Designing a minibinder against a Prosthecochloris SPOR domain protein

Target, a SPOR domain-containing protein from an unclassified Prosthecochloris, or possibly one domain of it: MLENLRSRITKKSEKTVVEALLAEDGPKAAKLFLMQLENYPDPALDALSRMRLNAYREALGQNNTTADLSQTSGFILQFGSFGSYDNAREMADRIGTSIPVSIFRENGLHKIRSSNTFSSRREAERAAATLPFNSFVMEQR

Starting design, an 88-residue minibinder: SLSSSEEEERVEKLFKRYQEAYRRMLRKLKEAYKNATDPEEKRIYKRKINFLKQEAPNIEDAYKDGEKDPSELEEIFKDAMLEIGLLS

Backbone model:
Amino acid sequence: MLENLRSRITKKSEKTVVEALLAEDGPKAAKLFLMQLENYPDPALDALSRMRLNAYREALGQNNTTADLSQTSGFILQFGSFGSYDNAREMADRIGTSIPVSIFRENGLHKIRSSNTFSSRREAERAAATLPFNSFVMEQR
Amino acid sequence: SLSSSEEEERVEKLFKRYQEAYRRMLRKLKEAYKNATDPEEKRIYKRKINFLKQEAPNIEDAYKDGEKDPSELEEIFKDAMLEIGLLS
């Protein structure tokens, strides 16, 4: 099963989680799950990595709460990428009257994404269908 | 500097690859839209088509306005190609 996923993996987040799942010892696995969460956030994987990291911390007797780390994996809407922050802000203000959004600077662009996460792709697609703005559904980092 | 013409050539090649990825994905999505029988699938493909068409001017404007250096443009075009892949 994991080998099939390996042959299709192009994302660093997915590679990191697969290596964490294949790791033979807890400290190495925990470090890789933390690396995915900190360096390669991915909505499809973040909940898995948090769960595994919390389980490792509990096994060590570390005090933690899963509520503190609930950057929930899920789905979000991306409404566009802009070279100009002013253009992104103007569009984000318009969208914000319908749904909460934030602007993220990634790889030289300002990207507008929903602040809310959706628990499934279908739920996100339904939300997108109700909005008068073009978007696509992506897995949350 | 010695590498500036090489950077500009690399940027132009990446832009051409982005344009090809855009055209290929647009054709793929239009074919999928035409062939889909489920109304919800058709709506999803239509939204992806509309998003792709709206995104292209923003990417082209980032290149044309001359405000980005070659290294930043490479990041933009690579990212745009990766995002196109997410629409499949």
């Amino acid at each position: 099963m994991l080998e099939n996923l390996r042959s299709r993996i192009t994302k660093k987040s997915e590679k990191t989680v697969v290596e964490a799942l294949l790791a033979e010892d807890g400290p190495k696995a925990a470090k890789l799950f933390l690396m995915q969460l900190e360096n390669y956030p991915d909505p499809a994987l973040d909940a898995l990595s948090r769960m595994r990291l919390n389980a490792y911390r509990e096994a060590l007797g570390q005090n933690n709460t899963t509520a503190d780390l609930s950057q929930t994996s899920g789905f979000i809407l991306q409404f566009g990428s802009f070279g100009s922050y002013d253009n992104a802000r103007e569009m984000a203000d318009r969208i914000g009257t319908s749904i909460p959004v934030s602007i993220f600077r990634e790889n030289g662009l300002h990207k507008i994404r929903s602040s809310n996460t959706f628990s499934s792709r279908r739920e996100a697609e339904r939300a997108a269908a109700t909005l008068p703005f073009n978007s696509f559904v992506m897995e949350q980092r | 500097s010695l590498s500036s013409s090489e950077e500009e050539e690399r940027v132009e090649k990446l832009f051409k690859r982005y344009q090809e990825a855009y055209r290929r994905m647009l054709r793929k999505l239009k074919e999928a839209y035409k062939n889909a029988t489920d109304p919800e699938e058709k709506r999803i493909y239509k939204r992806k088509i509309n998003f792709l068409k709206q995104e292209a001017p923003n990417i082209e404007d980032a290149y044309k306005d001359g405000e980005k250096d070659p290294s930043e443009l490479e990041e933009i075009f690579k990212d745009a190609m990766l995002e196109i892949g997410l629409l499949s």

The site spans the target's strand residues Gln78 to Phe82, Leu109, Lys111 and Phe136, nearby loops bearing Asn107 and Asn134, and a helix carrying Glu125, Ala128 and Ala129. The binder faces it mainly with its second and third helices. Nothing here is measured in a lab: every structure and outcome is a computed prediction. Each trial mutates the incumbent, the best binder so far.

1. Assume Asn58Phe + Glu75Arg is introduced into the starting design. Is binding predicted to drop? Yes, sharply. Asn58, in helix 2, hydrogen-bonds to the backbone of target Ser81 and rests against target Phe82, while Glu75, in helix 3, only grazes the target's Asn107 loop. A phenylalanine side chain cannot make that bond, which may matter, but the variant cannot be placed reliably and neither mutation can be singled out.

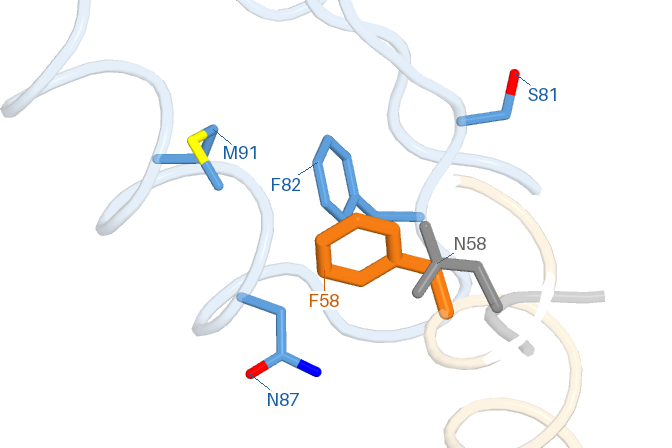
Asn58Phe near target Ser81 and Phe82, with the old side chain gray, the new one orange and target residues blue. Each close-up shows one of several predicted models, with close polar atoms joined by dashes; some don't hold up in repeat predictions, and the text doesn't count them.

2. Relative to the incumbent, is Asp79Gly a tighter or a looser binder? Tighter, by prediction. Asp79, in helix 3, hydrogen-bonds to target Asn107 and forms a salt bridge with target Lys111; glycine merely brushes Asn107. Binder Glu83 gains a hydrogen bond to target Ser81, while binder Glu72 and Lys68 lose, respectively, a salt bridge and a like-charge encounter with target Arg105. Removing the side chain may let the helix settle more comfortably. The variant becomes the incumbent.

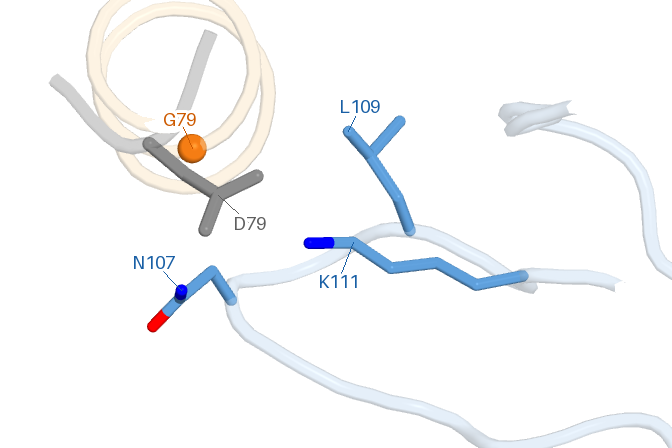
Asp79Gly with target Asn107, Leu109 and Lys111.

3. How does Arg47Lys change affinity? It is predicted to lower it greatly. Arg47, in helix 2, pairs with target Glu125 and lies across target Ala128 and Ala129. Lysine keeps the charge but gives up the salt bridge, bonding instead to the target backbone at Ala128, Leu131 and Phe133. Arginine's reach and flat, branched tip seem to matter beyond charge alone. Arg47 stays.

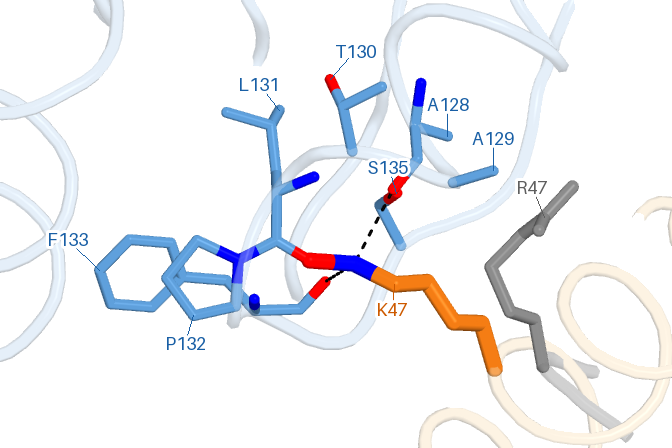
Arg47Lys beside the target stretch from Ala128 to Phe133.

4. Might Lys48Gln + Phe51Leu be expected to bind more poorly? Yes, much poorer binding is expected. In helix 2, Lys48 has no lasting contact, and glutamine only skims target Phe136. Phe51 covers target Phe79, Gly80, Ser135 and Phe136, whereas leucine keeps the last two and adds Asn134. The binder shifts, and its Glu55 loses a hydrogen bond to target Ser81. Losing the broad ring is the likelier cause, though the pairing leaves that unproven. Neither mutation is kept.

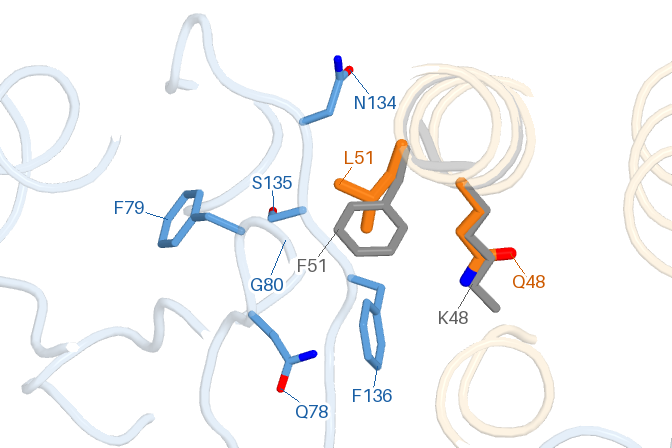
Lys48Gln + Phe51Leu near target Phe79, Gly80 and Phe136, with the old binder overlaid on the new pose.

5. What happens to binding with Arg24Lys? Predicted binding is roughly unchanged. Neither side chain at this helix 1 position holds a contact with the target, and the charge is preserved. The incumbent stands.

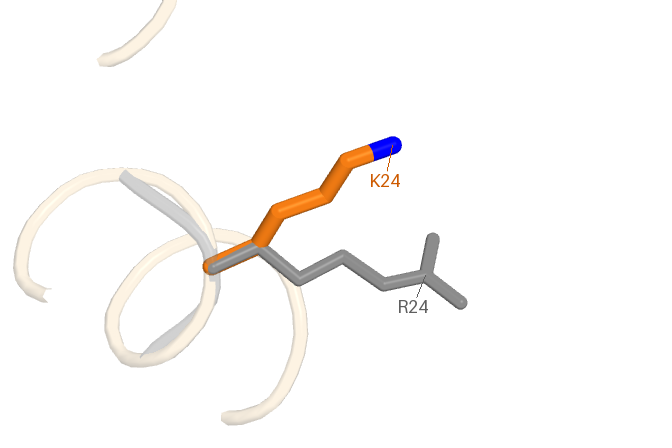
Arg24Lys, with the old binder overlaid on the new pose and no target residue close enough to draw.

6. Does Lys48Val + Glu83Ser push affinity up or down? Far down, according to the prediction. Glu83, in helix 3, hydrogen-bonds to target Gln78 and Ser81 and pairs with target Lys111. The variant docks differently, with Ser83 bonding to target Arg52 and Val48, whose predecessor had no steady contact, grazing target Leu2, Leu21 and Leu22. Short, uncharged serine plausibly cannot hold the original site, although valine may share the blame. The pair is dropped.

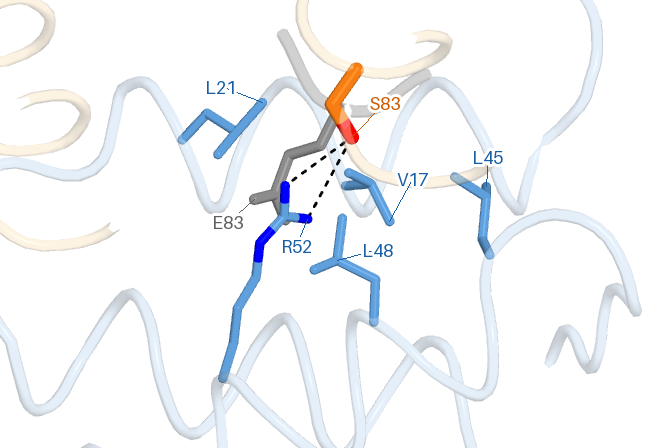
Glu83Ser near target Leu48 and Arg52, with the old binder overlaid on the new pose.

7. Assume Arg43Gly is introduced. Is binding predicted to drop? No, it is predicted to rise. Position 43, in helix 2, has no steady contact before or after, so the contacts do not explain the gain. Gly43 joins Gly79 in the incumbent.

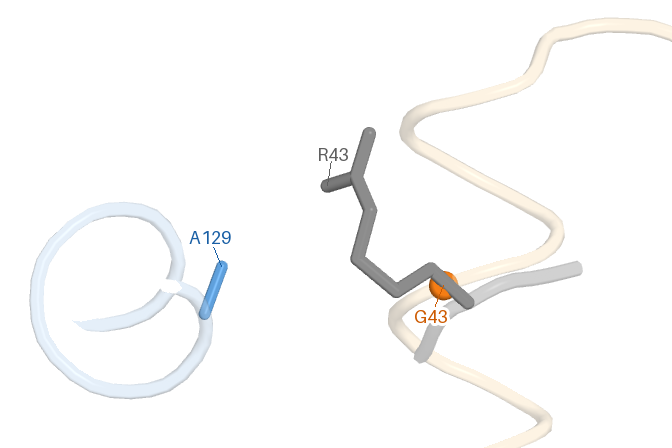
Arg43Gly with target Ala129.

8. Is Asn50Asp + Leu87His a tighter or a looser binder than the incumbent? Much looser, as modelled. Asn50, in helix 2, rests against target Asn134, which aspartate scarcely reaches. At the end of helix 3, histidine meets target Phe136 as leucine does, but is more polar and may suit that ring less well. Added packing by binder Glu55 on target Gly80, and binder Lys68 on target Gly83, does not compensate. This trial cannot separate the two mutations, and both are discarded.

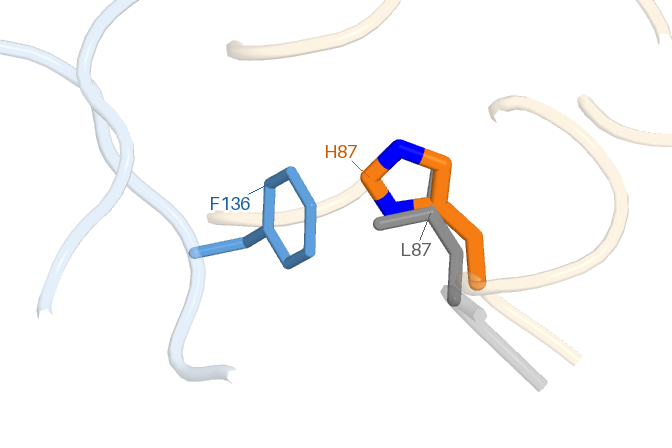
Leu87His with target Phe136.

9. How does Ala62Val + Glu75Ile change affinity? It is predicted to raise it. Ala62, in helix 2, has no steady contact, while valine lightly touches target Gly83 and Leu109. Ile75 lies against target Asn107 as Glu75 does, but without a charge to accommodate. Binder Ile59 loses its packing on target Leu109, and binder Glu83 its bond to target Ser81. Extra nonpolar surface may outweigh these losses, though neither mutation earns the credit alone. Both enter the incumbent.

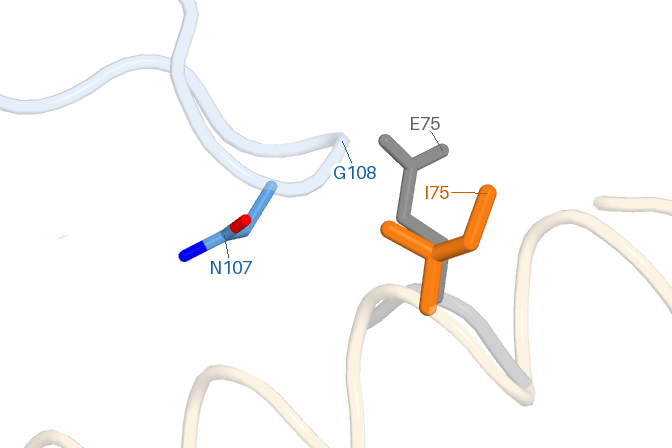
Glu75Ile with target Asn107 and Gly108.

10. Might Asn50Asp alone be expected to bind more poorly? No, binding should be similar. Both side chains now only brush target Asn134, and binder Gln54 gains packing there. This points toward Leu87His as the trouble in trial 8, although the incumbent has changed since then. Asn50 is retained.

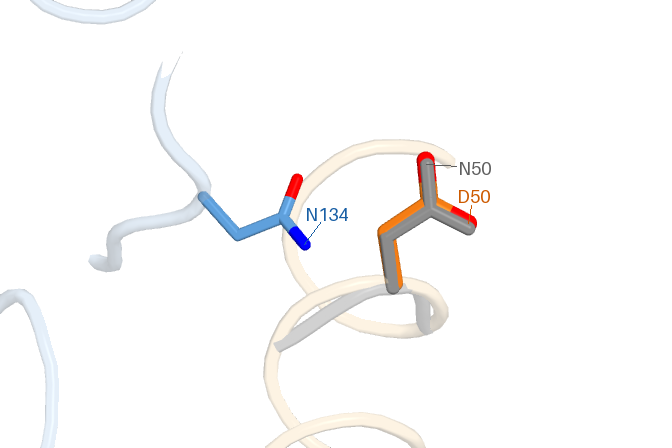
Asn50Asp with target Asn134.

11. What happens to binding with Arg47Phe? It is predicted to become far weaker. Arginine engages target Glu125 through both a salt bridge and a backbone hydrogen bond, and covers target Ala128 and Ala129. Phenylalanine keeps only the Ala129 contact. Like lysine, it loses Glu125, suggesting that neither bulk nor charge alone replaces arginine. The mutation is set aside.

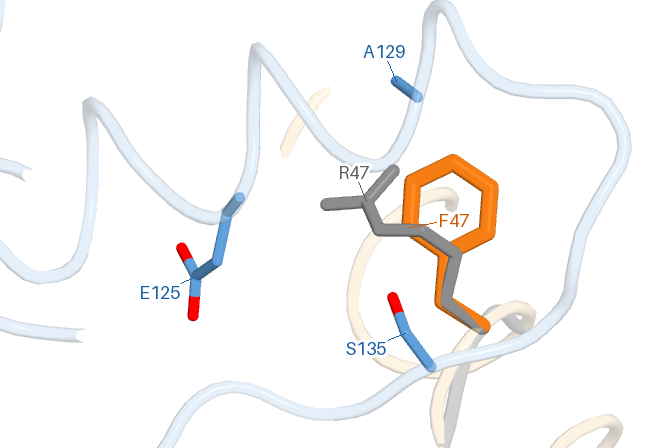
Arg47Phe with target Glu125, Ala129 and Ser135, the old binder overlaid on the new pose.

12. Does Gln19Lys + Leu87His push affinity up or down? Steeply down, the prediction says. Gln19, in helix 1, has no steady contact, while Leu87 sits against target Phe136. The variant finds no dependable binding position, so its contacts cannot be read. His87 now features in two large losses, making it the main suspect, though it is never tried alone. The incumbent remains.

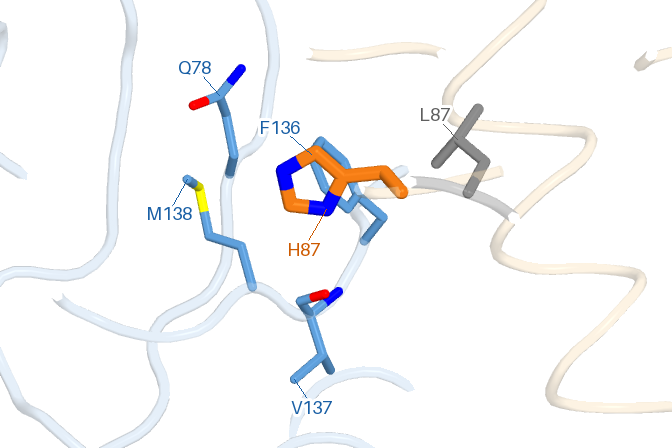
Leu87His near target Gln78, Phe136 and Met138, with the variant overlaid on the earlier design's pose.

13. Assume Ser4Ile + Glu74Ile is introduced. Is binding predicted to drop? No, it is predicted to stay level. These positions, in helices 1 and 3, engage the target neither before nor after, so the added hydrophobic surface has no partner there. Neither is adopted.

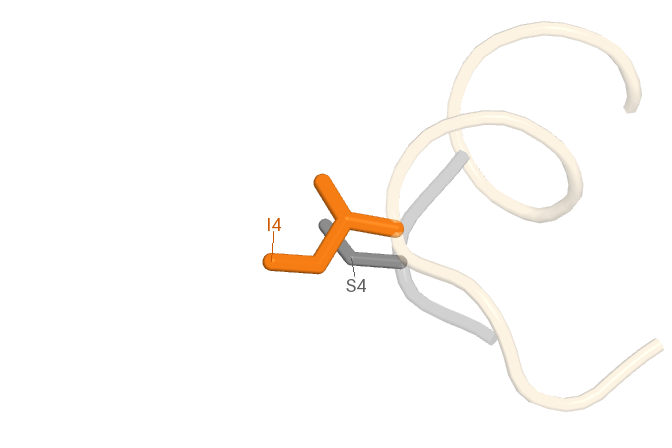
Ser4Ile, with no target residue near enough to show.

14. Relative to the incumbent, is Glu41Leu + Ser88Ala tighter or looser? Neither; predicted affinity is about the same. Position 41, in helix 2, and position 88, at the chain's end, make no lasting target contact in either form. The incumbent carries on.

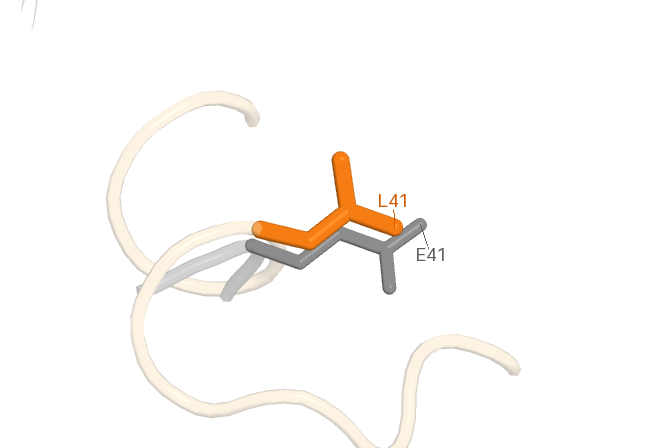
Glu41Leu, with no target residue within drawing range.

15. How does Arg17Asp change affinity? It is predicted to leave it much as it is. The charge reverses at a helix 1 position that does not engage the target. The pose shifts and binder Phe51 picks up target Asn134, without evident benefit. Arg17 stays.

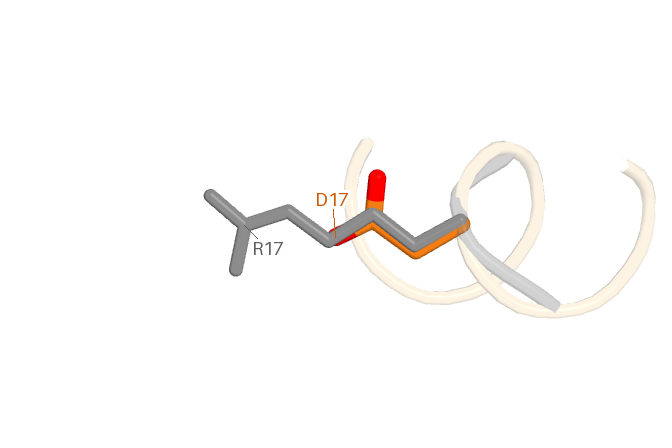
Arg17Asp, with the old binder overlaid on the new pose and no target residue close enough to draw.

16. Might Phe15Tyr be expected to bind more poorly? No, similar binding is expected. Neither ring at this helix 1 position contacts the target steadily, and the added hydroxyl finds no partner on it. Phe15 is kept.

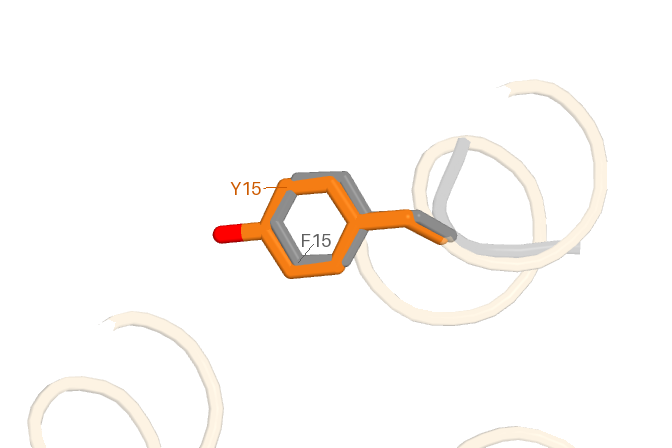
Phe15Tyr, with no target residue nearby to show.

17. What happens to binding with Gly79Asp + Glu83Met? Predicted binding weakens greatly. Glycine brushes target Asn107; the restored aspartate grazes target Glu106, Asn107 and Leu109 without regaining its salt bridge. Methionine preserves Glu83's packing on target Phe136 but loses the bonds to target Gln78 and Lys111. Both mutations may contribute, since one undoes an earlier gain and the other, like serine in trial 6, removes a well-connected carboxylate. Neither is carried forward.

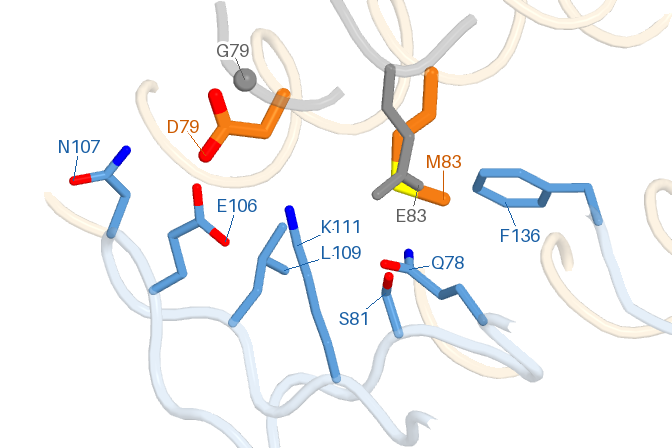
Gly79Asp + Glu83Met with target Gln78, Asn107, Lys111 and Phe136.

18. Does Glu55Tyr push affinity up or down? Far down, as computed. Glu55, in helix 2, lies against target Gly80 and Ser81 and hydrogen-bonds to both the backbone and side chain of Ser81. With tyrosine, no trustworthy complex emerges. The bulky ring probably cannot fit so close to the strand or reproduce those bonds. Glu55 stays.

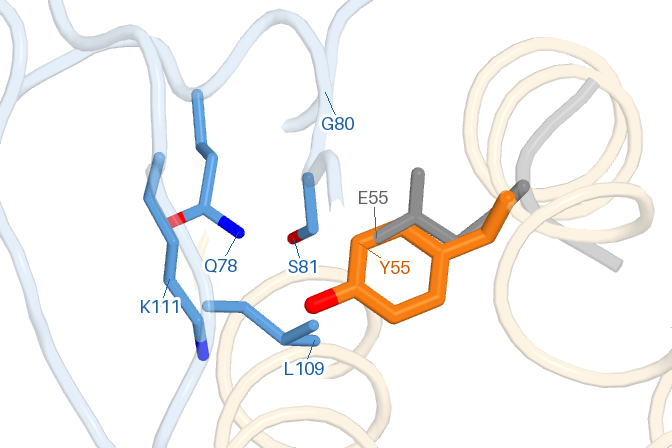
Glu55Tyr near target Gly80, Ser81 and Lys111, with the variant overlaid on the earlier design's pose.

19. Assume Ile76Val is introduced. Is binding predicted to drop? No, it is predicted to hold level. Valine, in helix 3, rests on target Gly108 and Leu109 just as isoleucine does, and binder Lys68 gains a hydrogen bond to the target's Gly108 backbone. The smaller branched side chain seems sufficient but offers no advantage, so Ile76 remains.

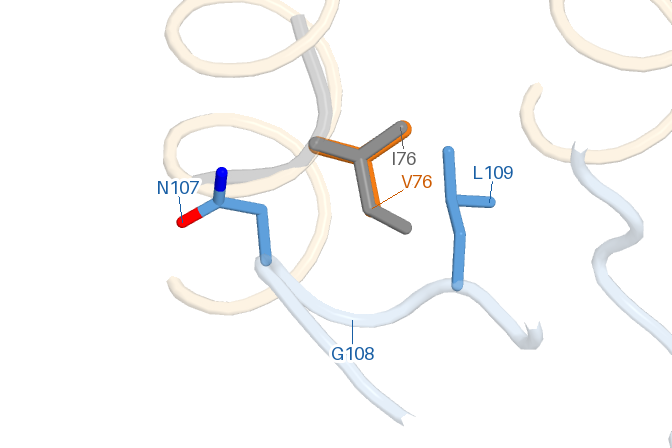
Ile76Val with target Asn107, Gly108 and Leu109.

The best design overall comes from trial 9 and carries Arg43Gly + Ala62Val + Glu75Ile + Asp79Gly. It has a confidently modelled interface and is predicted to bind far better than the start.

Final design: SLSSSEEEERVEKLFKRYQEAYRRMLRKLKEAYKNATDPEEKGIYKRKINFLKQEAPNIEDVYKDGEKDPSELEIIFKGAMLEIGLLS

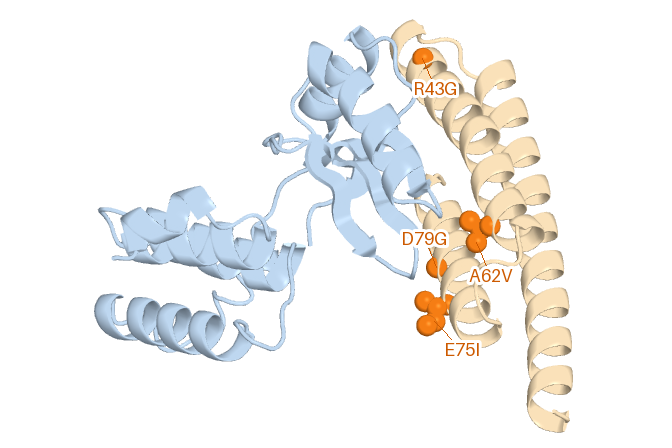
The whole final complex, with the target pale blue, the binder pale orange and side chains that differ from the start as orange spheres.

What does this target want from a binder? Along helix 2, the predictions favor arginine at 47 for target Glu125 and glutamate at 55 for target Ser81, the two preferences shown by single substitutions that lose heavily. Paired trials also support a broad aromatic ring at 51, over target Phe79, Gly80 and Phe136, and a small hydrogen-bonding side chain at 58. Binder Gln54 adds bonds to target Phe79 and Asn134, and binder Glu40 pairs with target Arg126, though neither is tested.

Along helix 3, the predictions favor glutamate at 83 for target Gln78 and Lys111, and leucine at 87 beside Leu86 against target Phe136, again on paired evidence. Isoleucine or valine suits 76, over target Gly108 and Leu109. Glycine is preferred to aspartate at 79 and to arginine at 43, and Val62 with Ile75 is favored as a pair. The predictions argue against lysine or phenylalanine at 47, tyrosine at 55 and, less directly, histidine at 87 or an uncharged residue at 83. No helix 1 mutation tried brings a predicted gain.